Designing a minibinder for a histidine-containing phosphotransfer protein

The surface this binder covers is mostly helical, with a short loop at one side, and it mixes hydrophobic side chains and a pair of glycines with polar and charged residues. It belongs to a histidine-containing phosphotransfer protein from Myrtoideae. All structures and binding outcomes here are computer predictions, not measurements.

The target sequence is: MAHRRLQNYIDTLKNEGIMDGEYEESRRVQSGSNLPNFMMDLINSFLRDGDNSMRELADLLSSRNVDFAKVTRAAHLIKGGGNSLGGCRVVAAARALINASLVEDKQSCETSYEQVVNEYYHFRDKLRTLYQMERAVINNESRRRG

The starting 71-residue minibinder, which serves as the first lead, is: MKTTEEMIEEIVEKKLSLFSEDFRDKIIDLLMEFAEESGGNVTVSILERALKIVLWEKYGIDLEEVEEAQQ

This is the structural model for those sequences.
């Protein structure tokens, strides 16, 4: 039941274009190991880093003299974490921000940052639901073994 | 037949060729720890995914960008 609910939700997110198959590839690490909290820990790490990066990017882009190297690094952090969790829309937005920062175009960075914020917080809401479903899977597995 | 350590060494050498030997050794140690915690039944595809996640989580490294730079 818990596994089926989780998979149905994943399929829904994939059908809506919010998520790709990278989430399921990352889950294979957990299902093949003694690391039952792997996906929950990955989600928590991404949400912590993502929340921090949204604030850091806002601060960086508010400066008259933008530190584009720091913008690029923050965007790569979002892209890498988003990719590992299947956040394909977040990844696309982060890639656009990386490209804008590499050519040092502040206005393009601001426009791309707005899209990163929008996609990140939308995906964060989905990841919070996924976190609870992953927790339910682990709890049901422990009860069944026990 | 390759051992888990041999698989890890090959993956790290291939994926992180532009990094220092000392850094590659740190990553090998982390993946060996992962493999031990996993019960020793890891495939190449699982190790490659673990590498990607470890690099992102512990070092903020985007492996896709590293691979592009090596080409």

What does E37K/D62P/E65P do, given that binder E37 rests on target L35, D62 hydrogen-bonds to target H76 and pairs with K79, and binder E65 also touches H76? The mutant ranks far worse than the start and has no reliable bound structure. The lost polar contacts or a proline in helix 4 could be responsible, but the three mutations cannot be separated.

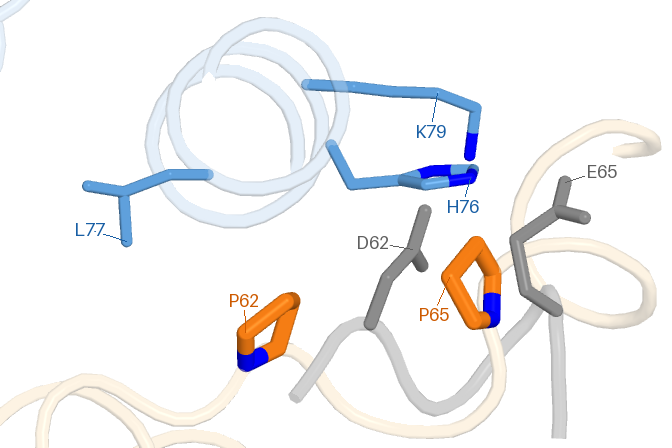
D62P and E65P near target H76, L77 and K79, with old side chains in gray, new ones in orange and target residues in blue. In every panel, a dashed line is a polar contact in that particular model; the description keeps to bonds found in a majority of the models.

Binder S38 touches target S33, while R49 forms a salt bridge with target E22, hydrogen-bonds to S26 and lies against E25 and V29. How does S38D/R49A fare? It is expected to be a much weaker binder, and its position on the target is uncertain. Alanine cannot make arginine's polar contacts, though the new aspartate may also contribute.

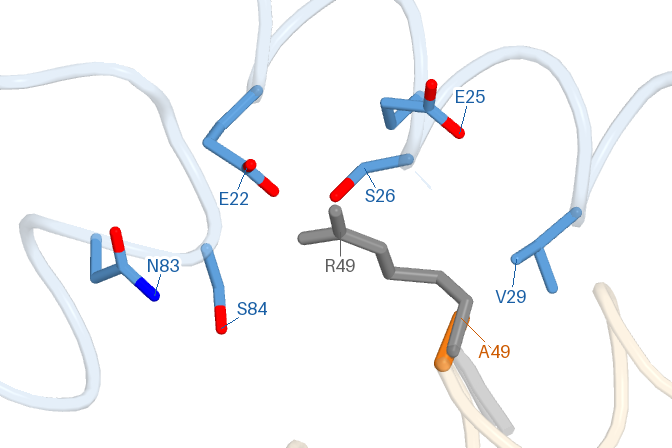
R49A beside target E22, E25, S26 and V29.

What if R49E alone reverses the charge of the binder residue paired with target E22? This ranks far worse than the current lead. No dependable complex emerges, probably because the glutamate is repelled by the target's acidic E22 and E25.

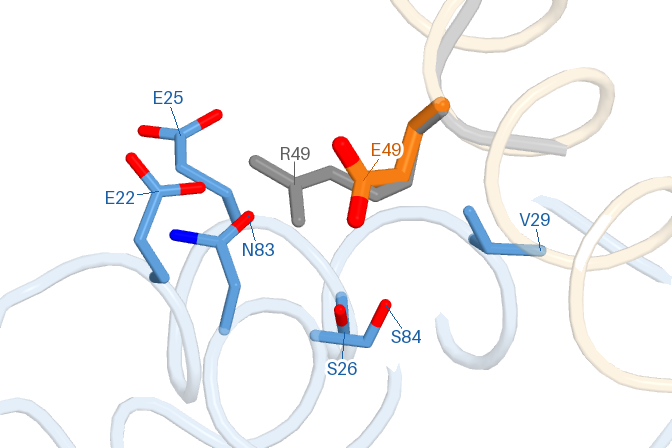
R49E laid onto the earlier design's pose, near target E22, E25 and S26.

D62L puts a hydrophobic side chain at the binder loop position that bonds with target H76 and K79. What follows? The mutant ranks worse and cannot be placed with confidence. Leucine's side chain offers neither a hydrogen bond nor a charge, which suggests that aspartate's polar contacts matter.

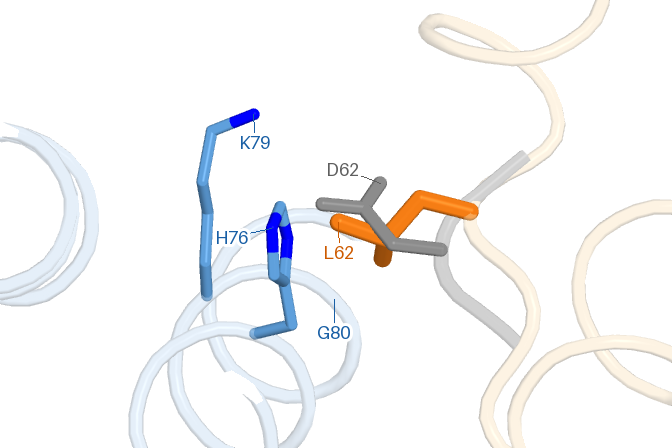
D62L with target H76, K79 and G80.

How does S38A/R49W/E57M compare, changing the residues that meet target S33, the patch around E22 and, through a hydrogen bond, S45? It ranks about the same, so the start remains the current lead. Binder A38 still touches target S33, W49 lies against target E22 and E25, and M57 meets target L42. Arginine's salt bridge appears dispensable in this combination, although gains and losses may be cancelling.

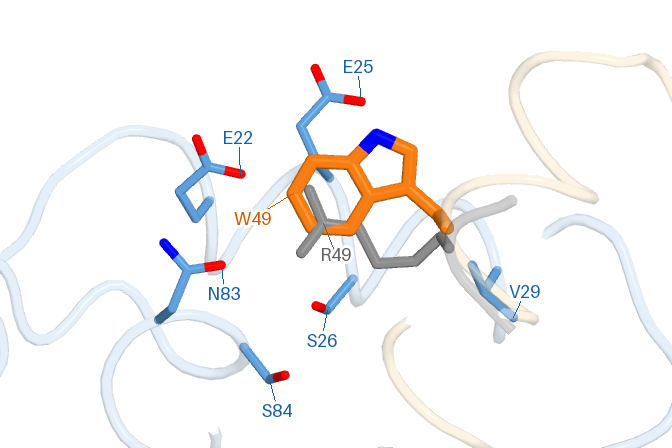
R49W among target E22, E25, S26 and V29.

Binder W56, in helix 3, nestles among target L42, S45, F46, L77, G80 and G81 and hydrogen-bonds to the L77 backbone. What happens with S38N/W56F, which also changes the contact with target S33? A much weaker binder is expected, with no trustworthy docking arrangement. Phenylalanine is smaller and lacks tryptophan's ring NH, a plausible cause, though S38N may share the blame.

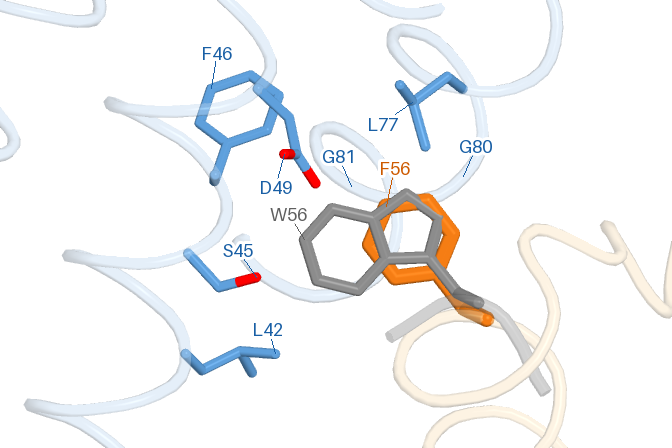
W56F amid target L42, F46, L77, G80 and G81.

Where does S38T/R49E land, altering the neighbor of target S33 and the salt-bridge partner of target E22? It ranks far worse, and its binding geometry is unresolved. R49E behaves this way alone, so charge repulsion could explain the result without any effect from threonine.

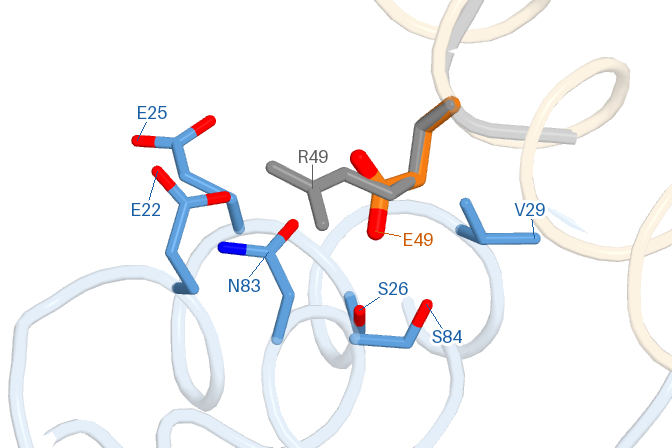
R49E overlaid on the earlier design's pose, with target E22, E25, S26 and V29.

What comes of W56L, which swaps the ring lying over target G80 and G81 for a branched aliphatic side chain? The prediction is a much weaker binder, without a credible bound pose. This single mutation suggests that hydrophobicity is not enough: the site probably needs tryptophan's broad face, its hydrogen bond, or both.

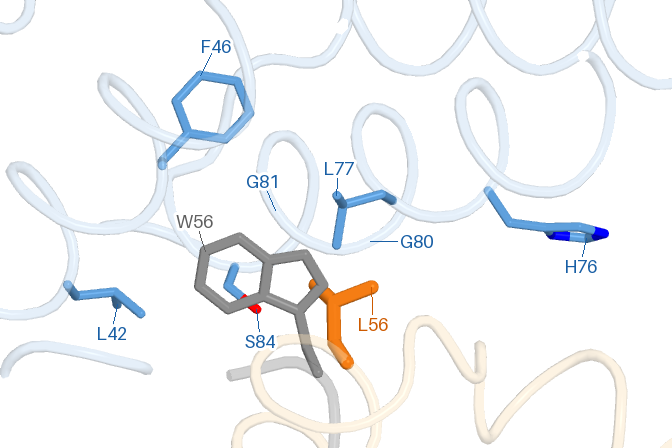
W56L with target L42, F46, L77, G80 and G81.

What is the effect of S38A alone, removing a hydroxyl from helix 2 beside target S33? The mutant ranks better and becomes the current lead. Binder A38 touches target L35 as well as S33, and its backbone hydrogen-bonds to that of target N34. The small, helix-favoring alanine may let the binder settle closer to this loop.

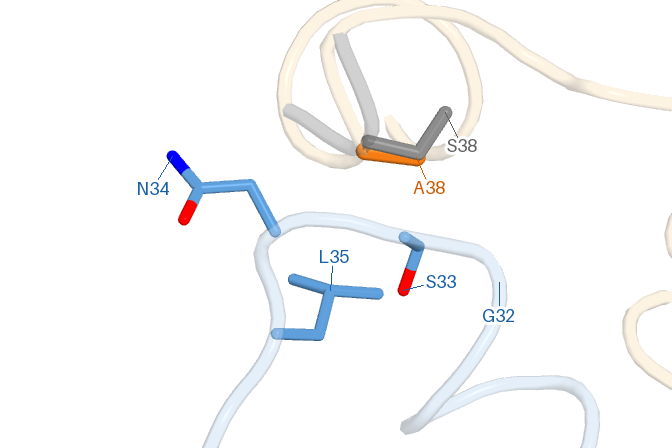
S38A next to target G32, S33, N34 and L35.

In the current lead, E37 only grazes target N34 and L35, E64 forms a salt bridge with target K79 and a hydrogen bond with N83, and E65 rests on target H76. What does E37D/E64G/E65Y do? It ranks worse. Binder D37 and Y65 keep similar contacts, but G64 makes no lasting ones. Losing that carboxylate, or loosening helix 4 with glycine, is a likely cost.

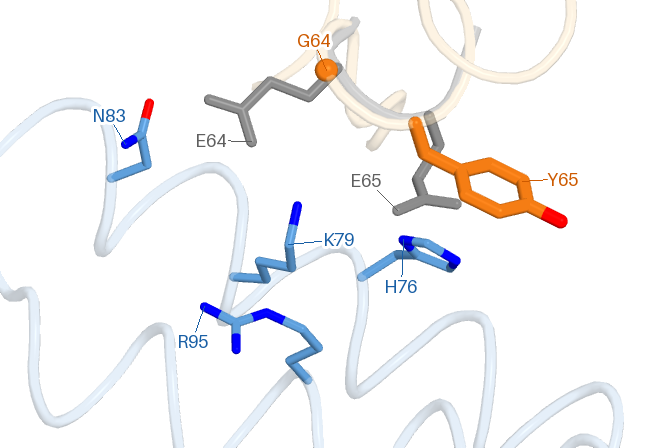
E64G and E65Y near target H76, K79, N83 and R95.

E64D/E65M shortens the acid that reaches target K79 and N83 and removes the charge beside target H76. How does it compare? Expect a much weaker binder. Binder M65 still lies against target H76, while D64 scarcely reaches its two partners. Glutamate's length thus seems important at 64, although neither mutation is tested alone.

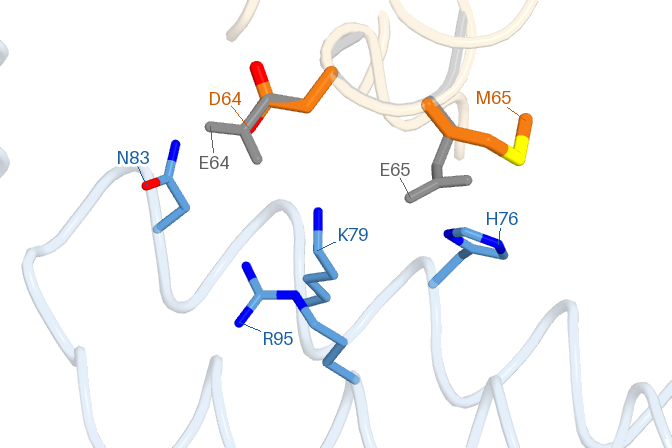
E64D and E65M facing target H76, K79, N83 and R95.

What about A38R/I46F/E65R, where binder A38 sits against the target's S33 loop, I46 skims target R28, V29 and G32, and E65 touches target H76? It ranks far worse, leaving no reliable contacts to inspect. Crowding at the loop and a positive charge near target K79 are both possible causes.

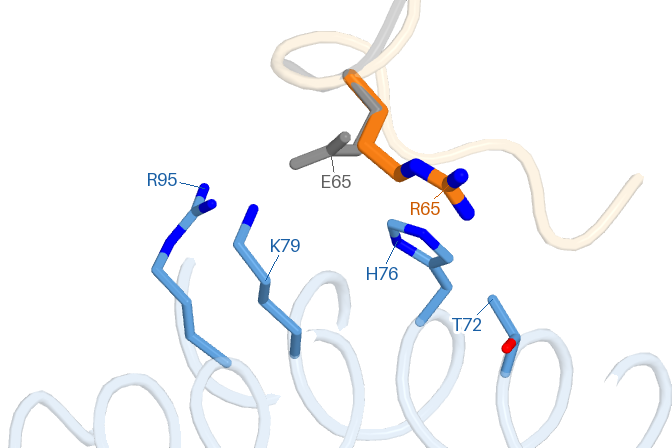
E65R laid onto the earlier design's pose, near target T72, H76, K79 and R95.

E37R/R49Q/V54L changes a residue that brushes target N34 and L35, the arginine bonded to target E22 and S26, and a valine with no stable target contact. What is the result? This mutant is expected to be a stronger binder, and all three mutations join S38A in the current lead. Binder R37 rests on target L35, Q49 hydrogen-bonds to target E22 and S26 while touching E25 and V29, and L54 still lacks a stable contact. A neutral amide apparently suits the acidic patch, but no single mutation can take the credit.

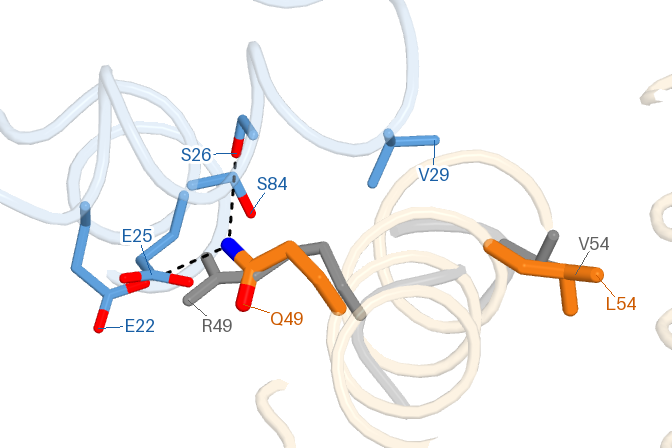
R49Q and V54L with target E22, E25, S26 and V29.

Binder F34 lies against target V29 and L35, and E57 now only brushes target D41, L42 and S45. How does F34Y/E57M fare? It ranks better, and both mutations are carried forward. Binder Y34 keeps the ring contacts and adds a hydrogen bond to the target V29 backbone, while M57 settles against target D41 and L42. Elsewhere, binder A50 and I53 reach target V29, and R37 gains a backbone hydrogen bond with target N34. The links from binder K52 to target N83 and from binder E68 to target R95 disappear. The added hydroxyl, the removal of an acid near target D41, or both may explain the gain.

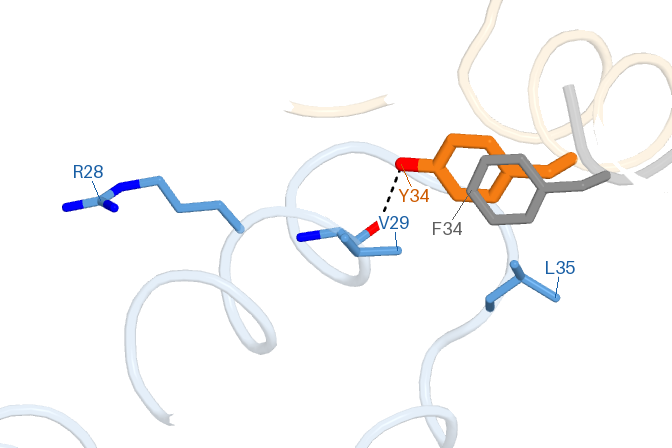
F34Y beside target R28, V29 and L35.

What happens with L54F/W56S/G60N, which replaces the tryptophan between target L42 and L77 and two residues that lightly touch target F38 and L77? The mutant ranks far worse. Binder F54 meets target F38, S56 hydrogen-bonds to the target backbone at G80 and G81, and N60 does so at R73 and L77. However, most of tryptophan's packing is gone, along with some contacts of binder I46, M57 and D62. The new hydrogen bonds seem a poor substitute for a filled pocket.

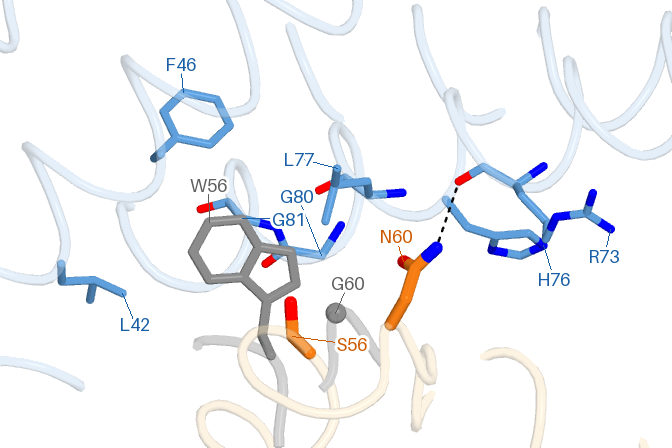
W56S and G60N with target R73, L77, G80 and G81.

How does W56F/M57Q/E65L compare, altering that same tryptophan, the methionine on target D41 and L42, and the glutamate now hydrogen-bonded to target H76? It is expected to be a much weaker binder. Binder F56 retains target L77, G80 and G81 but loses L42, S45, F46 and the backbone hydrogen bond. Binder Q57 and L65 touch target L42 and H76, respectively. Binder E68 regains target R95, while binder R37, I53 and D62 each lose an interaction. An underfilled pocket would fit the other substitutions at 56.

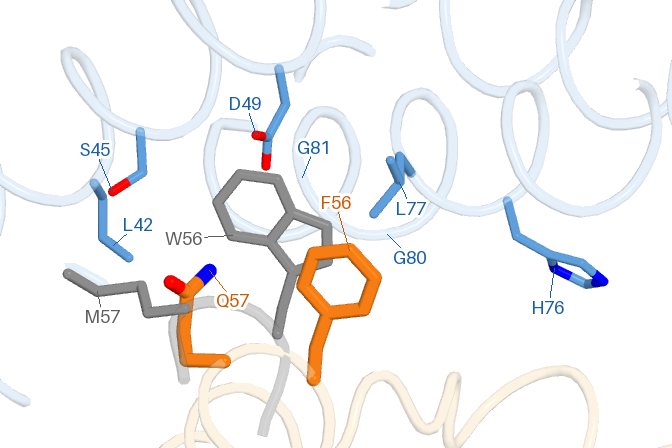
W56F and M57Q near target L42, S45, L77, G80 and G81.

What does I46L do by moving the branch point of a side chain that touches target V29? The ranking is essentially unchanged, and the current lead keeps isoleucine. Binder L46 reaches target R28 as well as V29, and E64 gains a hydrogen bond to target N83. The contacts do not explain why these additions bring no benefit.

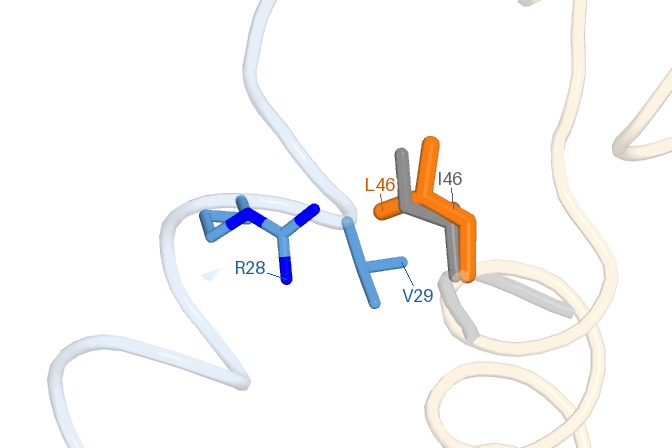
I46L alongside target R28 and V29.

Binder A38 touches target S33, I53 fits among target S26, V29, F38 and L42, and E65 bonds to target H76. Where does A38G/I53W/E65I stand? It ranks far worse and yields no convincing complex. Tryptophan may be too bulky at 53, though glycine in helix 2 and the loss of glutamate could also hurt.

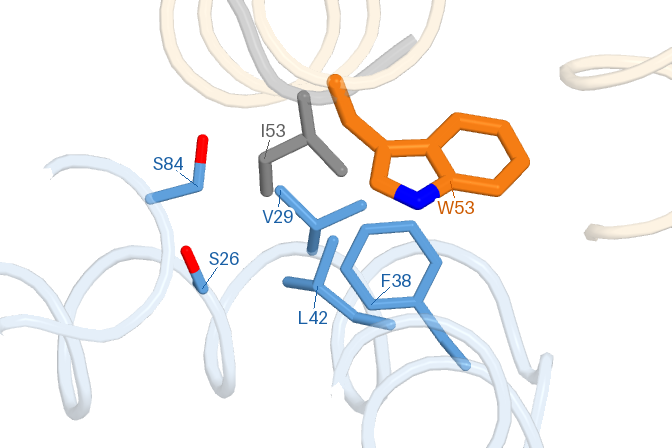
I53W among target S26, V29, F38 and L42.

What follows from M57W/D62H/E65N, which changes the residue on target D41 and L42, the aspartate bonded to target H76 and K79, and the glutamate bonded to H76? A much weaker binder is predicted, with no well-defined placement. Removing two acids near target H76 and K79 is a plausible cause, consistent with D62L, and bulk at 57 may add to it.

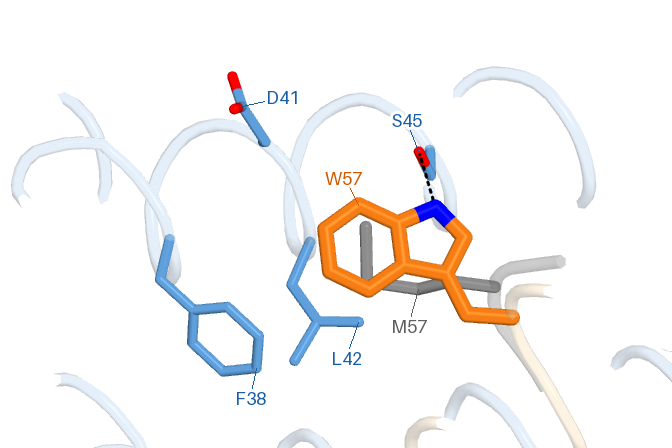
M57W with target F38, D41, L42 and S45.

The best design overall carries F34Y/E37R/S38A/R49Q/V54L/E57M. It ranks far better than the start, and its interface is predicted with confidence.

Its sequence is: MKTTEEMIEEIVEKKLSLFSEDFRDKIIDLLMEYAERAGGNVTVSILEQALKILLWMKYGIDLEEVEEAQQ

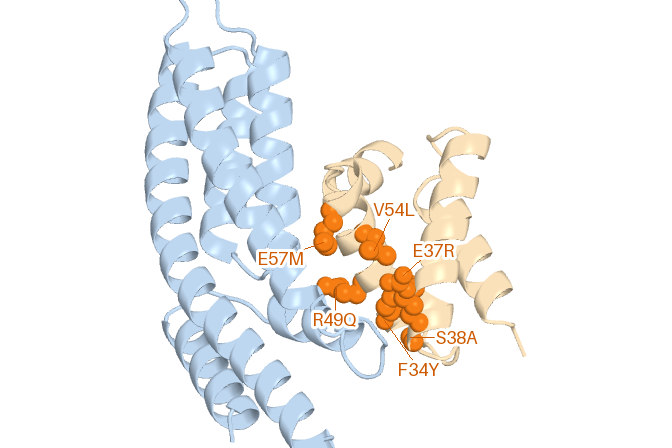
The whole final complex, with the target in pale blue, the binder in pale orange and side chains that differ from the start as orange spheres.

The predictions favor an interface built around binder W56, whose ring covers target G80 and G81, reaches L42 and F46, and bonds to the L77 backbone. Every mutant with a smaller residue there ranks far worse. Beside it, the best design uses medium-sized hydrophobic residues, I53 and M57, against target L42. Facing the acidic patch at target E22, it has K52 for a salt bridge and a hydrogen-bond donor at 49, where glutamine or arginine fits and glutamate is strongly disfavored.

Near the target loop from S33 to L35, the predictions favor a small alanine at binder position 38, accompanied by Y34 and R37, whose individual contributions remain untested. Around target H76 and K79, they favor keeping the binder's acidic D62, E64 and E65, with the clearest evidence for D62 and a likely need for glutamate's reach at 64. The changes to avoid are shrinking W56, placing an acid at 49, stripping the acids that face target K79 and, less certainly, adding bulk at 38 or 53.